# Binder side chains against a bacterial rhodanese-like domain

The surface covered by this minibinder was a mostly helical patch on a bacterial rhodanese-like domain-containing protein. One target helix supplied a tyrosine, a valine, a serine and a leucine, with an arginine toward either end. A neighboring helical stretch added an asparagine and a methionine, and loop residues lay at the edge.

Target sequence: LHKPTDDPVLDVRRREEFERSHNAVAVNIPVNELMGRMDEVPAARLWVHCASGYRSAVAASLLQRDGHDVVHVDANFRELKKSGLPMA

Starting binder, 73 residues: SRFMRFLRYFFKAVMEVTTDESIHEYFLDNVLGQNPSEEGIRRGIERFLRRFFSPAQRREIARRVAERMRRDQ

The two are predicted to dock like this:
């Protein structure tokens, strides 16, 4: 999987998980808040992840229904962290 | 993974069978949010379907999921 640098990243984990550690450029909208916060989702092609992949799989369906072009990241957060992505 | 594709198509089918957003939110909060494992989510799906959907609706959800899973093969 090859991600262009400018594509936004959406982290659908809970706020507490995000605050402990997250990809530095990711925006956090917990999956259970996503239906009510769709207007905050960037219009561009969107890379979506969570901790284990389950939440992001369902988030992808919601986002695709709303017309977004979505890449679902199947790797868990721990693996993303090990890959050297900038973290905050 | 095959289960991740199942979940995507399952929720898509749920959204097609009902427009009741409170049912959608229940799934997100109580099935996904409370279950960290594939087995836990599968059991949660069974309870969710019995709670909110008629037998005919459950068959329709299953039919849509099966069709989409086959097309992805």
């Amino acid at each position: 999987l090859h991600k262009p640098t400018d594509d936004p990243v959406l982290d659908v984990r809970r706020r507490e998980e995000f605050e402990r550690s997250h990809n530095a450029v990711a925006v956090n909208i917990p999956v259970n808040e996503l239906m009510g916060r769709m207007d905050e989702v960037p219009a561009a092609r969107l890379w979506v992840h969570c901790a284990s992949g389950y939440r992001s799989a369902v988030a992808a369906s919601l986002l695709q229904r709303d017309g977004h072009d979505v890449v679902h990241v199947d790797a868990n957060f721990r693996e993303l962290k090990k890959s050297g992505l900038p973290m905050a | 993974s095959r289960f991740m594709r199942f979940l995507r198509y399952f929720f898509k089918a749920v959204m097609e069978v009902t427009t009741d957003e409170s049912i959608h939110e229940y799934f997100l909060d109580n099935v996904l949010g409370q279950n960290p494992s594939e087995e836990g989510i599968r059991r949660g799906i069974e309870r969710f379907l019995r709670r909110f959907f008629s037998p005919a609706q459950r068959r329709e959800i299953a039919r849509r999921v099966a069709e989409r899973m086959r097309r992805d093969q």

Every structure and effect on binding described here was computed, not measured.

In the starting model, binder helix 1 placed F3, M4 and L7 against target Y54, while F11 and M15 covered the stretch from target V58 to R65. Helix 2 met target M35 through E21, H24, E25 and L28, and target V58 through F27 and L32. Helix 3 reached target Y54 with E38 and I41.

Each variant was made from the best design so far, called the baseline, and compared with it. Edits always refer to binder residues.

## 1. L32Y and E38N

The binder bearing L32Y and E38N was predicted to stick to the target less well than the baseline. Binder L32, in helix 2, had rested against target V58, and the backbone of E38, in helix 3, had hydrogen-bonded to target Y54. The variant could not be placed reliably, so its new contacts were unknown. A larger, more polar tyrosine may have fitted poorly in the leucine's space, but E38N could also have contributed. Neither edit was kept.

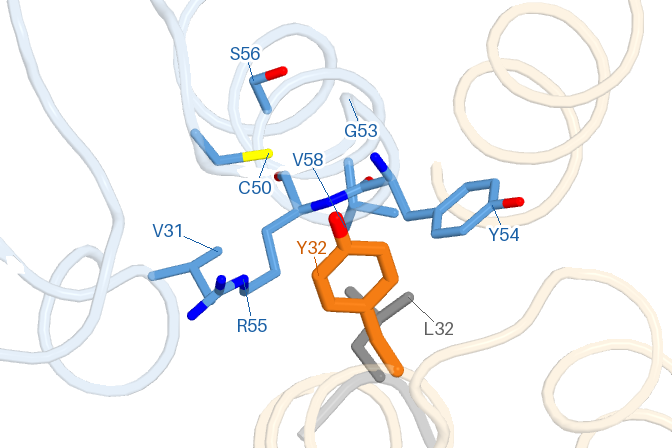
L32Y, with the variant laid onto the earlier design's pose, showing the old side chain in gray, the new one in orange and target residues including V31, Y54, R55 and V58 in blue. Dashes in these pictures mark polar contacts in a single prediction; the description keeps to bonds found in a majority of the models.

## 2. K12R and L28E

Predicted affinity after K12R and L28E stood far below that of the baseline. Binder K12, in helix 1, had only grazed target S61, whereas L28, in helix 2, had lain against target N32 and M35. No dependable bound arrangement emerged. K12R preserved a positive charge, while L28E put a carboxylate, which is costly to remove from water, in place of a nonpolar contact. That made L28E the likelier cause, although the edits were not separated. Both were dropped.

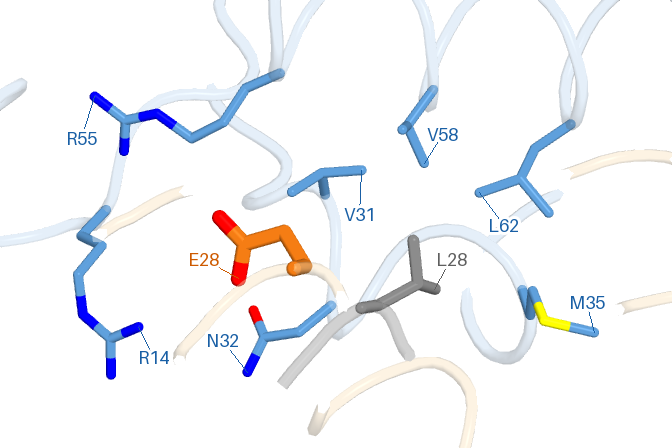
L28E among target residues including V31, N32, M35, V58 and L62.

## 3. K12L

What K12L did to modelled binding was strengthen it. The lysine had hardly reached target S61, and the leucine settled against target R65, whose side chain offers a nonpolar stretch below its charged tip. Elsewhere, binder F11 gained contact with target M35, binder L28 with target V31, and binder D29 with target N32. The backbone hydrogen bonds from binder S1 to target D74 and from binder R8 to target S61 disappeared, as did the contact of binder M15 with S61.

With so much shifting at once, the contacts did not pin the gain on any one interaction. K12L was carried forward.

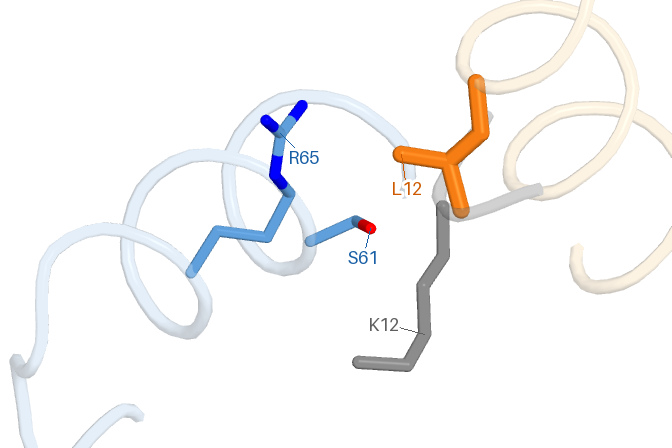
K12L beside target S61 and R65.

## 4. M15F and L28Y

The predicted binding outlook for M15F with L28Y was strongly negative. In the baseline, binder M15 in helix 1 touched target L62, and binder L28 sat among target V31, N32 and V58. The variant had no trustworthy placement on the target. Both edits introduced rigid aromatic rings where slimmer side chains had fitted, so crowding was a reasonable inference, though it could not be assigned to either position. The baseline stayed as it was.

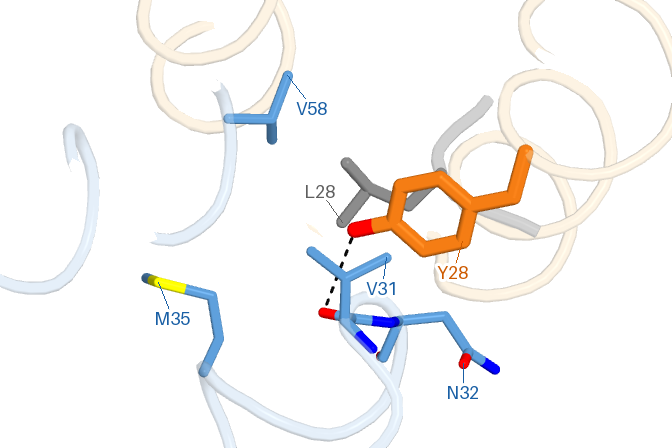
L28Y with target V31, N32, M35 and V58.

## 5. M4L and R8Y

Computed binding strength for the M4L and R8Y variant seemed far lower than for the baseline. Both positions were in helix 1. Binder M4 had lain across target G53, Y54, A57 and D74, while binder R8 had touched target S61 and hydrogen-bonded to the backbone of target A57. The prediction gave no convincing complex. Tyrosine may have been unable to reproduce that hydrogen bond, or the branched leucine may have fitted awkwardly where methionine could bend. Neither edit was retained.

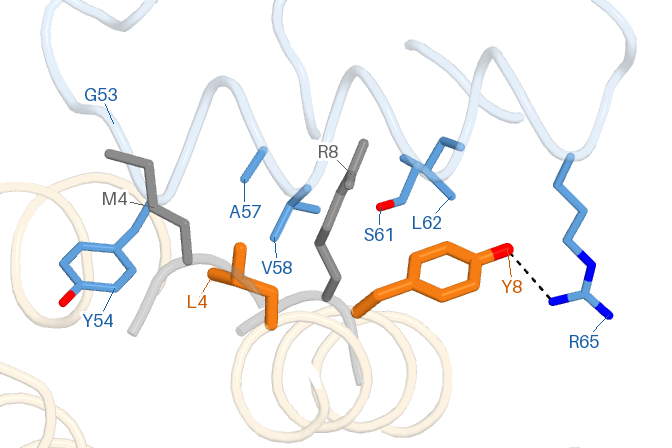
R8Y and M4L near target residues including G53, Y54, A57 and S61.

## 6. L28W

As a result of L28W, predicted affinity decreased sharply. The leucine had nestled between target V31, N32 and V58, and with tryptophan there the binder could no longer be positioned with confidence. Because this edit came alone, the loss could be traced to position 28. Tryptophan is amply hydrophobic, so the likely trouble was its size and shape, a reading that also fitted the variant containing L28Y. Leucine stayed.

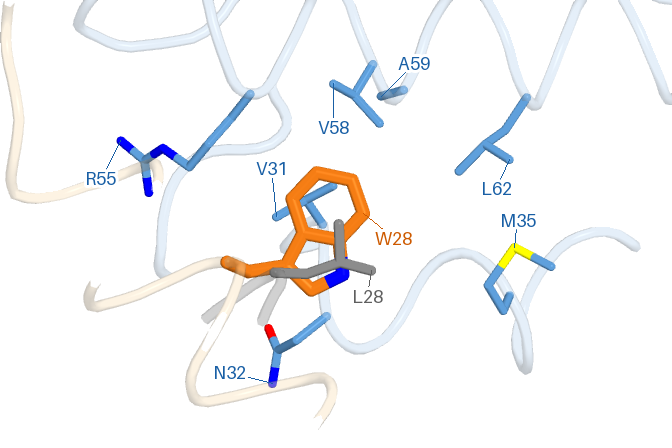
L28W among target residues including V31, N32, M35, V58 and L62.

## 7. R8H

The binder bearing R8H was predicted to hold the target far better than the baseline. Arginine had touched target S61 and hydrogen-bonded to the backbone of target A57. Histidine kept that bond and fitted against target A57, A60, S61 and Q64. It added hydrogen bonds to the S61 backbone and the S61 and Q64 side chains, and its own backbone also bonded to S61.

Binder F11, L12 and M15 all came into contact with target S61, while F11 left target M35, L12 left target R65 and L28 left target V31. A compact ring that can both donate and accept hydrogen bonds plausibly suited this patch of small and polar residues better than a long, mobile arginine. R8H joined K12L in the baseline.

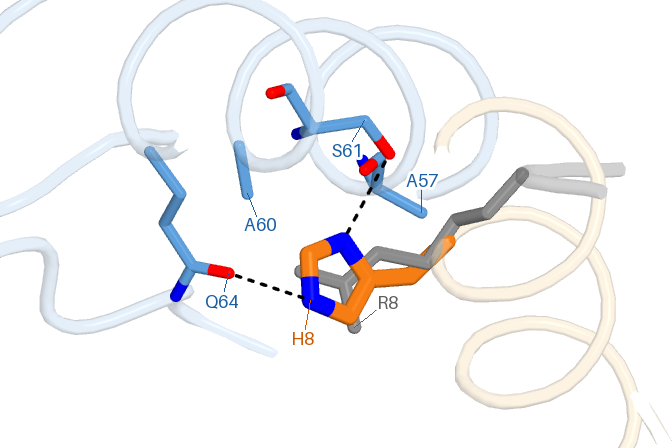
R8H with target A57, A60, S61 and Q64.

## 8. L28F and L32Q

Modelled affinity after L28F and L32Q fell far below that of the baseline. These helix 2 leucines had covered adjoining ground, L28 against target N32, M35 and L62, and L32 against target V31, Y54, R55 and V58. The variant's position on the target was too uncertain to interpret. Another aromatic at 28 may have crowded the site, and glutamine at 32 may have put a polar amide into a largely nonpolar contact. Their shares of the loss were unknown, and both were discarded.

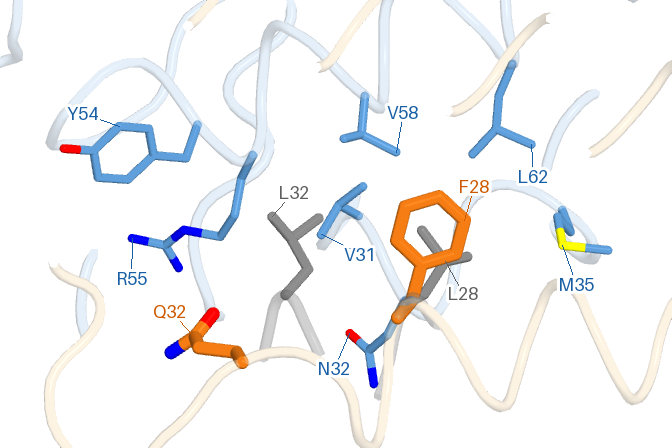
L28F and L32Q, with the variant laid onto the earlier design's pose, near target V31, N32, M35, Y54, R55, V58 and L62.

## 9. E25Q and G33L

Together, E25Q and G33L strengthened predicted binding. Both lay in helix 2. Binder Q25 preserved the glutamate's contact with target M35 and added a hydrogen bond to the backbone of target N32; an amide can donate such a bond, which a charged carboxylate cannot. Binder G33 had made no consistent contact, but leucine there reached target V31, N32 and R55. Binder E21 and L28 both lost touch with target M35.

The new hydrogen bond, the added nonpolar coverage and leucine's greater preference for helices could each have helped, so neither edit earned the credit alone. Both entered the baseline.

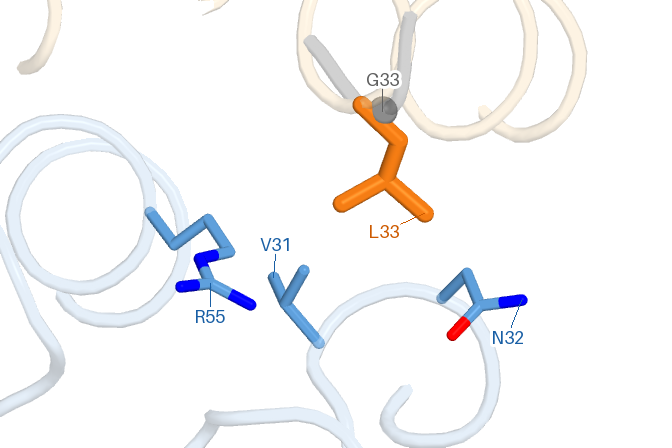
G33L beside target V31, N32 and R55.

## 10. I41L

The computed binding outlook for I41L was roughly neutral. Isoleucine at this helix 3 position had leaned on target Y54, and leucine did the same. The two are equal in size and differ in where they branch, which suggested that the tyrosine accepted either shape of aliphatic partner. The baseline kept I41.

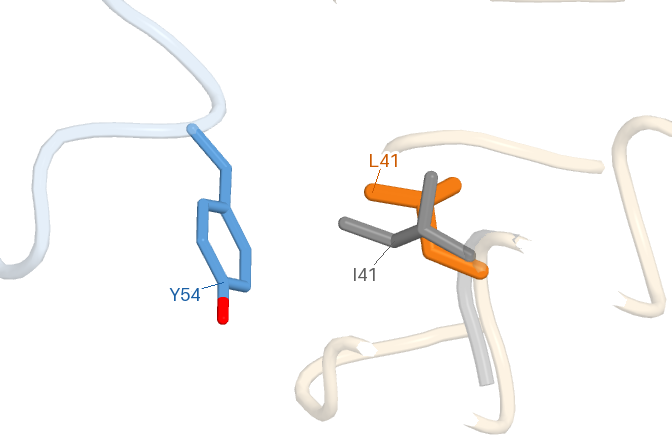
I41L next to target Y54.

## 11. L7R

Binding strength for the L7R variant was predicted to be far lower than for the baseline. Binder L7, in helix 1, had lain against target Y54. Arginine still touched Y54 and also reached target V58, but binder H8 lost its close fit with target A60 and Q64. The backbone hydrogen bond from binder S1 to target D74, present again in this baseline, was lost too.

The likely explanation was that a charged group sat badly between an aromatic ring and a valine and disturbed the neighboring turn of the helix. Reaching more of the target did not compensate, and L7R was dropped.

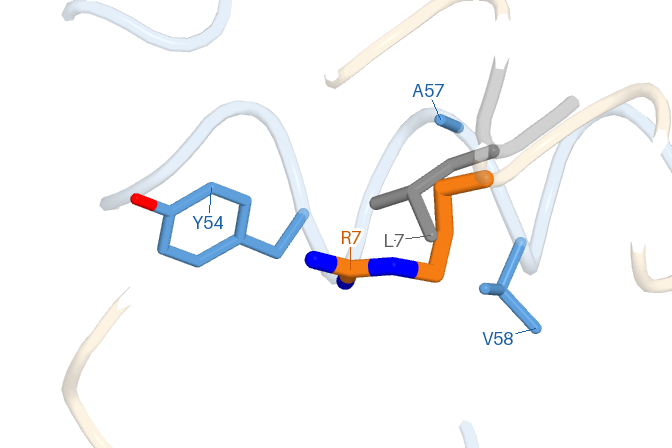
L7R with target Y54, A57 and V58.

## 12. L12K

With L12K, which restored the starting lysine, predicted affinity held about steady. Leucine had touched target S61, whereas lysine hydrogen-bonded to target Q64. Binder S1 lost its backbone bond to target D74, and binder H8 lost its bond to the target S61 backbone and its packing with Q64.

Leucine's advantage in variant 3 therefore did not reappear once R8H, E25Q and G33L were present, suggesting that its value depended on the rest of the interface. The baseline retained L12.

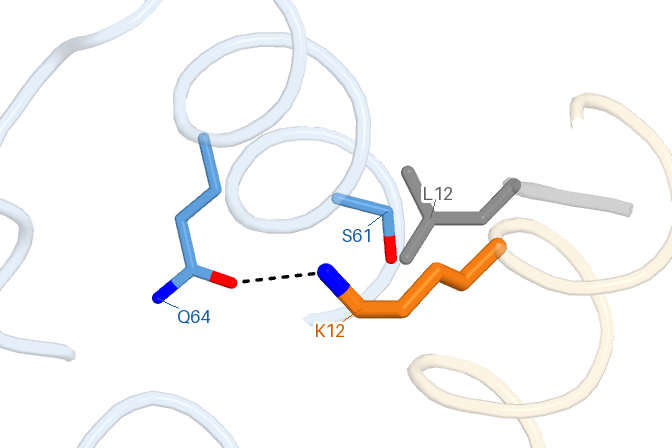
L12K beside target S61 and Q64.

## 13. V65T

The binder bearing V65T was expected to stick about as well as the baseline. This helix 4 position made no lasting contact with the target as either valine or threonine. Exchanging a methyl group for a hydroxyl away from the interface apparently mattered little to binding, though that said little about the binder's own stability. The edit was not kept.

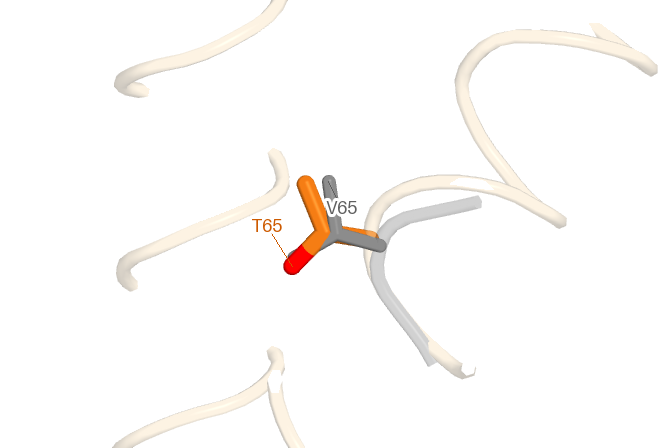
V65T, with no target residue close enough to be drawn.

## 14. E16Y and L32F

Computed affinity after E16Y and L32F stood below that of the baseline. Position 16, in helix 1, had no regular target partner before or after. Phenylalanine at 32 retained the leucine's contacts with target Y54, R55 and V58 but lost target V31, as did binder L33. Binder L28 regained target M35, while binder H8 lost its bond to the target S61 backbone and its packing against Q64.

The contacts pointed toward L32F, whose ring may have nudged helix 2 out of its seat. That would agree with the variant containing L32Y, but neither aromatic was tested alone. Both edits were set aside.

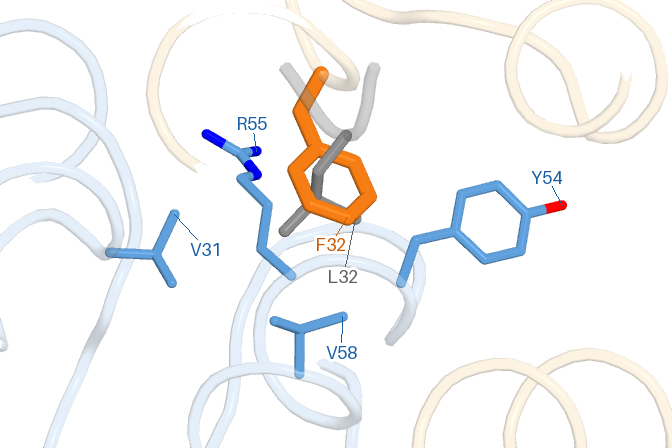
L32F with target V31, Y54, R55 and V58.

## 15. L12F

L12F left modelled binding essentially as it was. Leucine had touched only target S61, and phenylalanine spread across target S61, Q64 and R65, while binder H8 stopped resting against Q64. The ring's wider reach may have been offset by that loss, or this position may simply have contributed little. Leucine remained in the baseline.

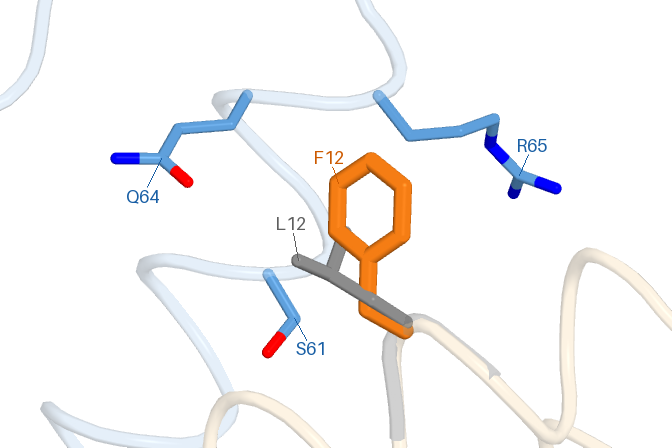
L12F alongside target S61, Q64 and R65.

## 16. M15L

For M15L, the predicted binding outlook was about neutral. Methionine at this helix 1 position had met target S61, L62 and R65, and leucine met the same residues. A medium-sized nonpolar side chain therefore seemed sufficient, with no evident need for the sulfur. The edit was not carried forward.

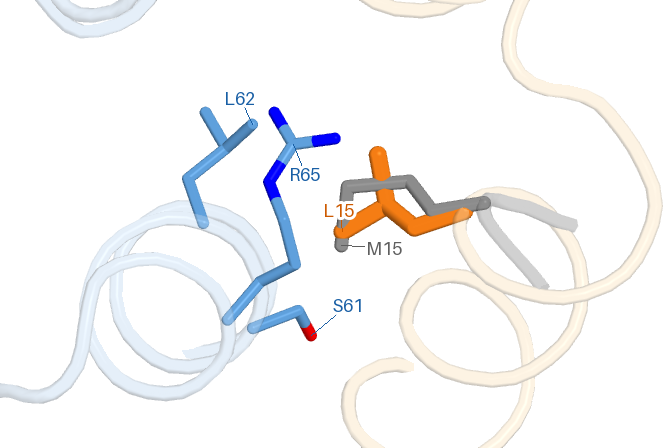
M15L with target S61, L62 and R65.

## 17. L12D

Predicted binding strength for the L12D variant seemed level with the baseline. Where leucine had rested against target S61, aspartate hydrogen-bonded to it through both side chain and backbone. Binder M4 lost contact with target Y54, and binder H8 lost its bond to the target A57 backbone and its own backbone bond to S61.

On this baseline, aliphatic, aromatic, positive and negative residues at position 12 had all fared alike, as might be expected at a water-exposed edge of the interface. L12 stayed.

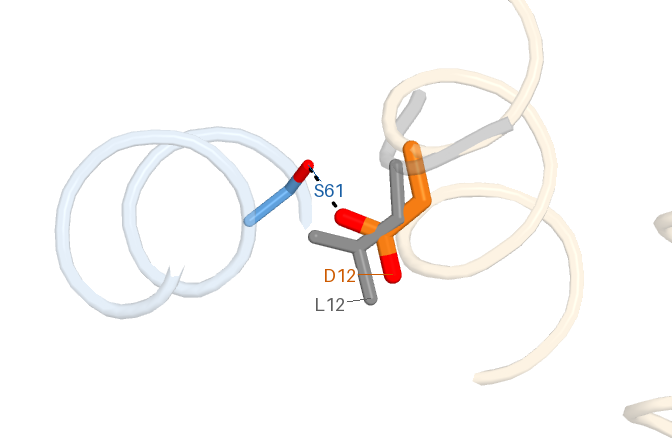
L12D next to target S61.

## 18. M4N

Following M4N, computed affinity held roughly level. Methionine had stretched over target G53, Y54, A57 and H72. The shorter asparagine kept G53, gave up the others, and touched and hydrogen-bonded to target D74. A polar interaction with the loop may have compensated for the lost nonpolar contact.

This tolerance cast some suspicion on R8Y in variant 5, although accepting asparagine did not show that the position would accept leucine. M4N was not kept.

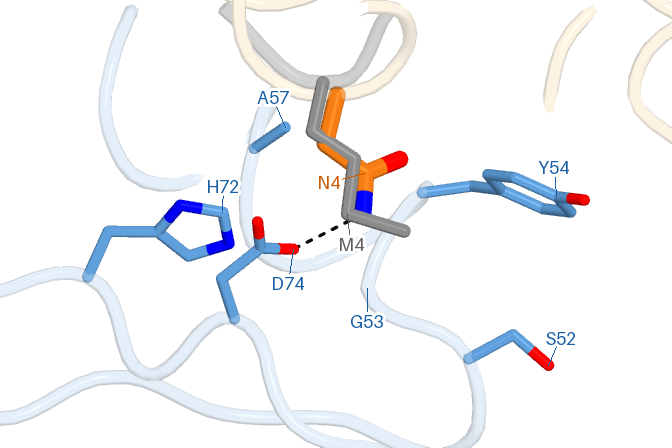
M4N among target S52, G53, Y54, A57, H72 and D74.

## The best design

The best design overall was variant 9, which carried R8H, K12L, E25Q and G33L. It was predicted to bind far better than the start, and its interface was modelled with confidence.

Final sequence: SRFMRFLHYFFLAVMEVTTDESIHQYFLDNVLLQNPSEEGIRRGIERFLRRFFSPAQRREIARRVAERMRRDQ

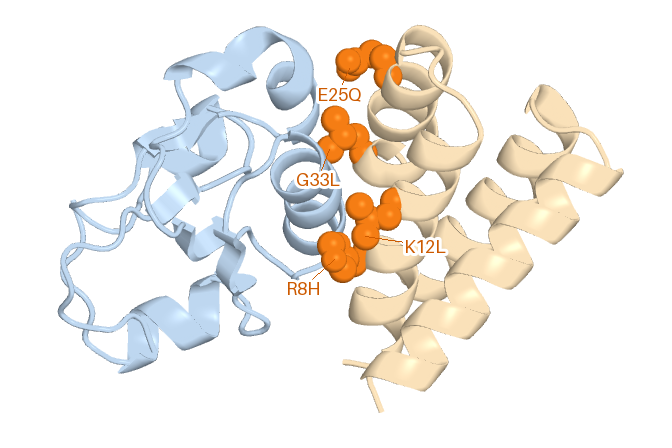
The whole final complex, with the target in pale blue, the binder in pale orange and the side chains that differ from the start as orange spheres.

## What this target wanted from a binder

The predictions favored a closely fitting nonpolar center, with binder L7 against target Y54, binder L28 near target N32 and L62, and binder L32 among target V31, Y54, R55 and V58. Beside it they favored histidine at binder position 8, whose compact ring hydrogen-bonded along target A57, S61 and Q64 and brought the largest predicted gain. Glutamine at 25 and leucine at 33, favored as a pair, extended the interface around target V31 and N32. Binder F3, F11, H24 and F27 also contacted the target, but their preferences went untested.

Other binder positions were more forgiving. Position 12 accepted very different side chains in the final background, leucine served as well as the original residues at 15 and 41, and position 4 could trade nonpolar contact for a hydrogen bond to target D74.

The clearest things to avoid, according to the predictions, were arginine at 7 and tryptophan at 28. Paired edits also argued, less directly, against a negative charge or other aromatics at 28 and against aromatics or glutamine at 32. At positions 7, 28 and 32, every variant that replaced the leucine was predicted to bind more weakly.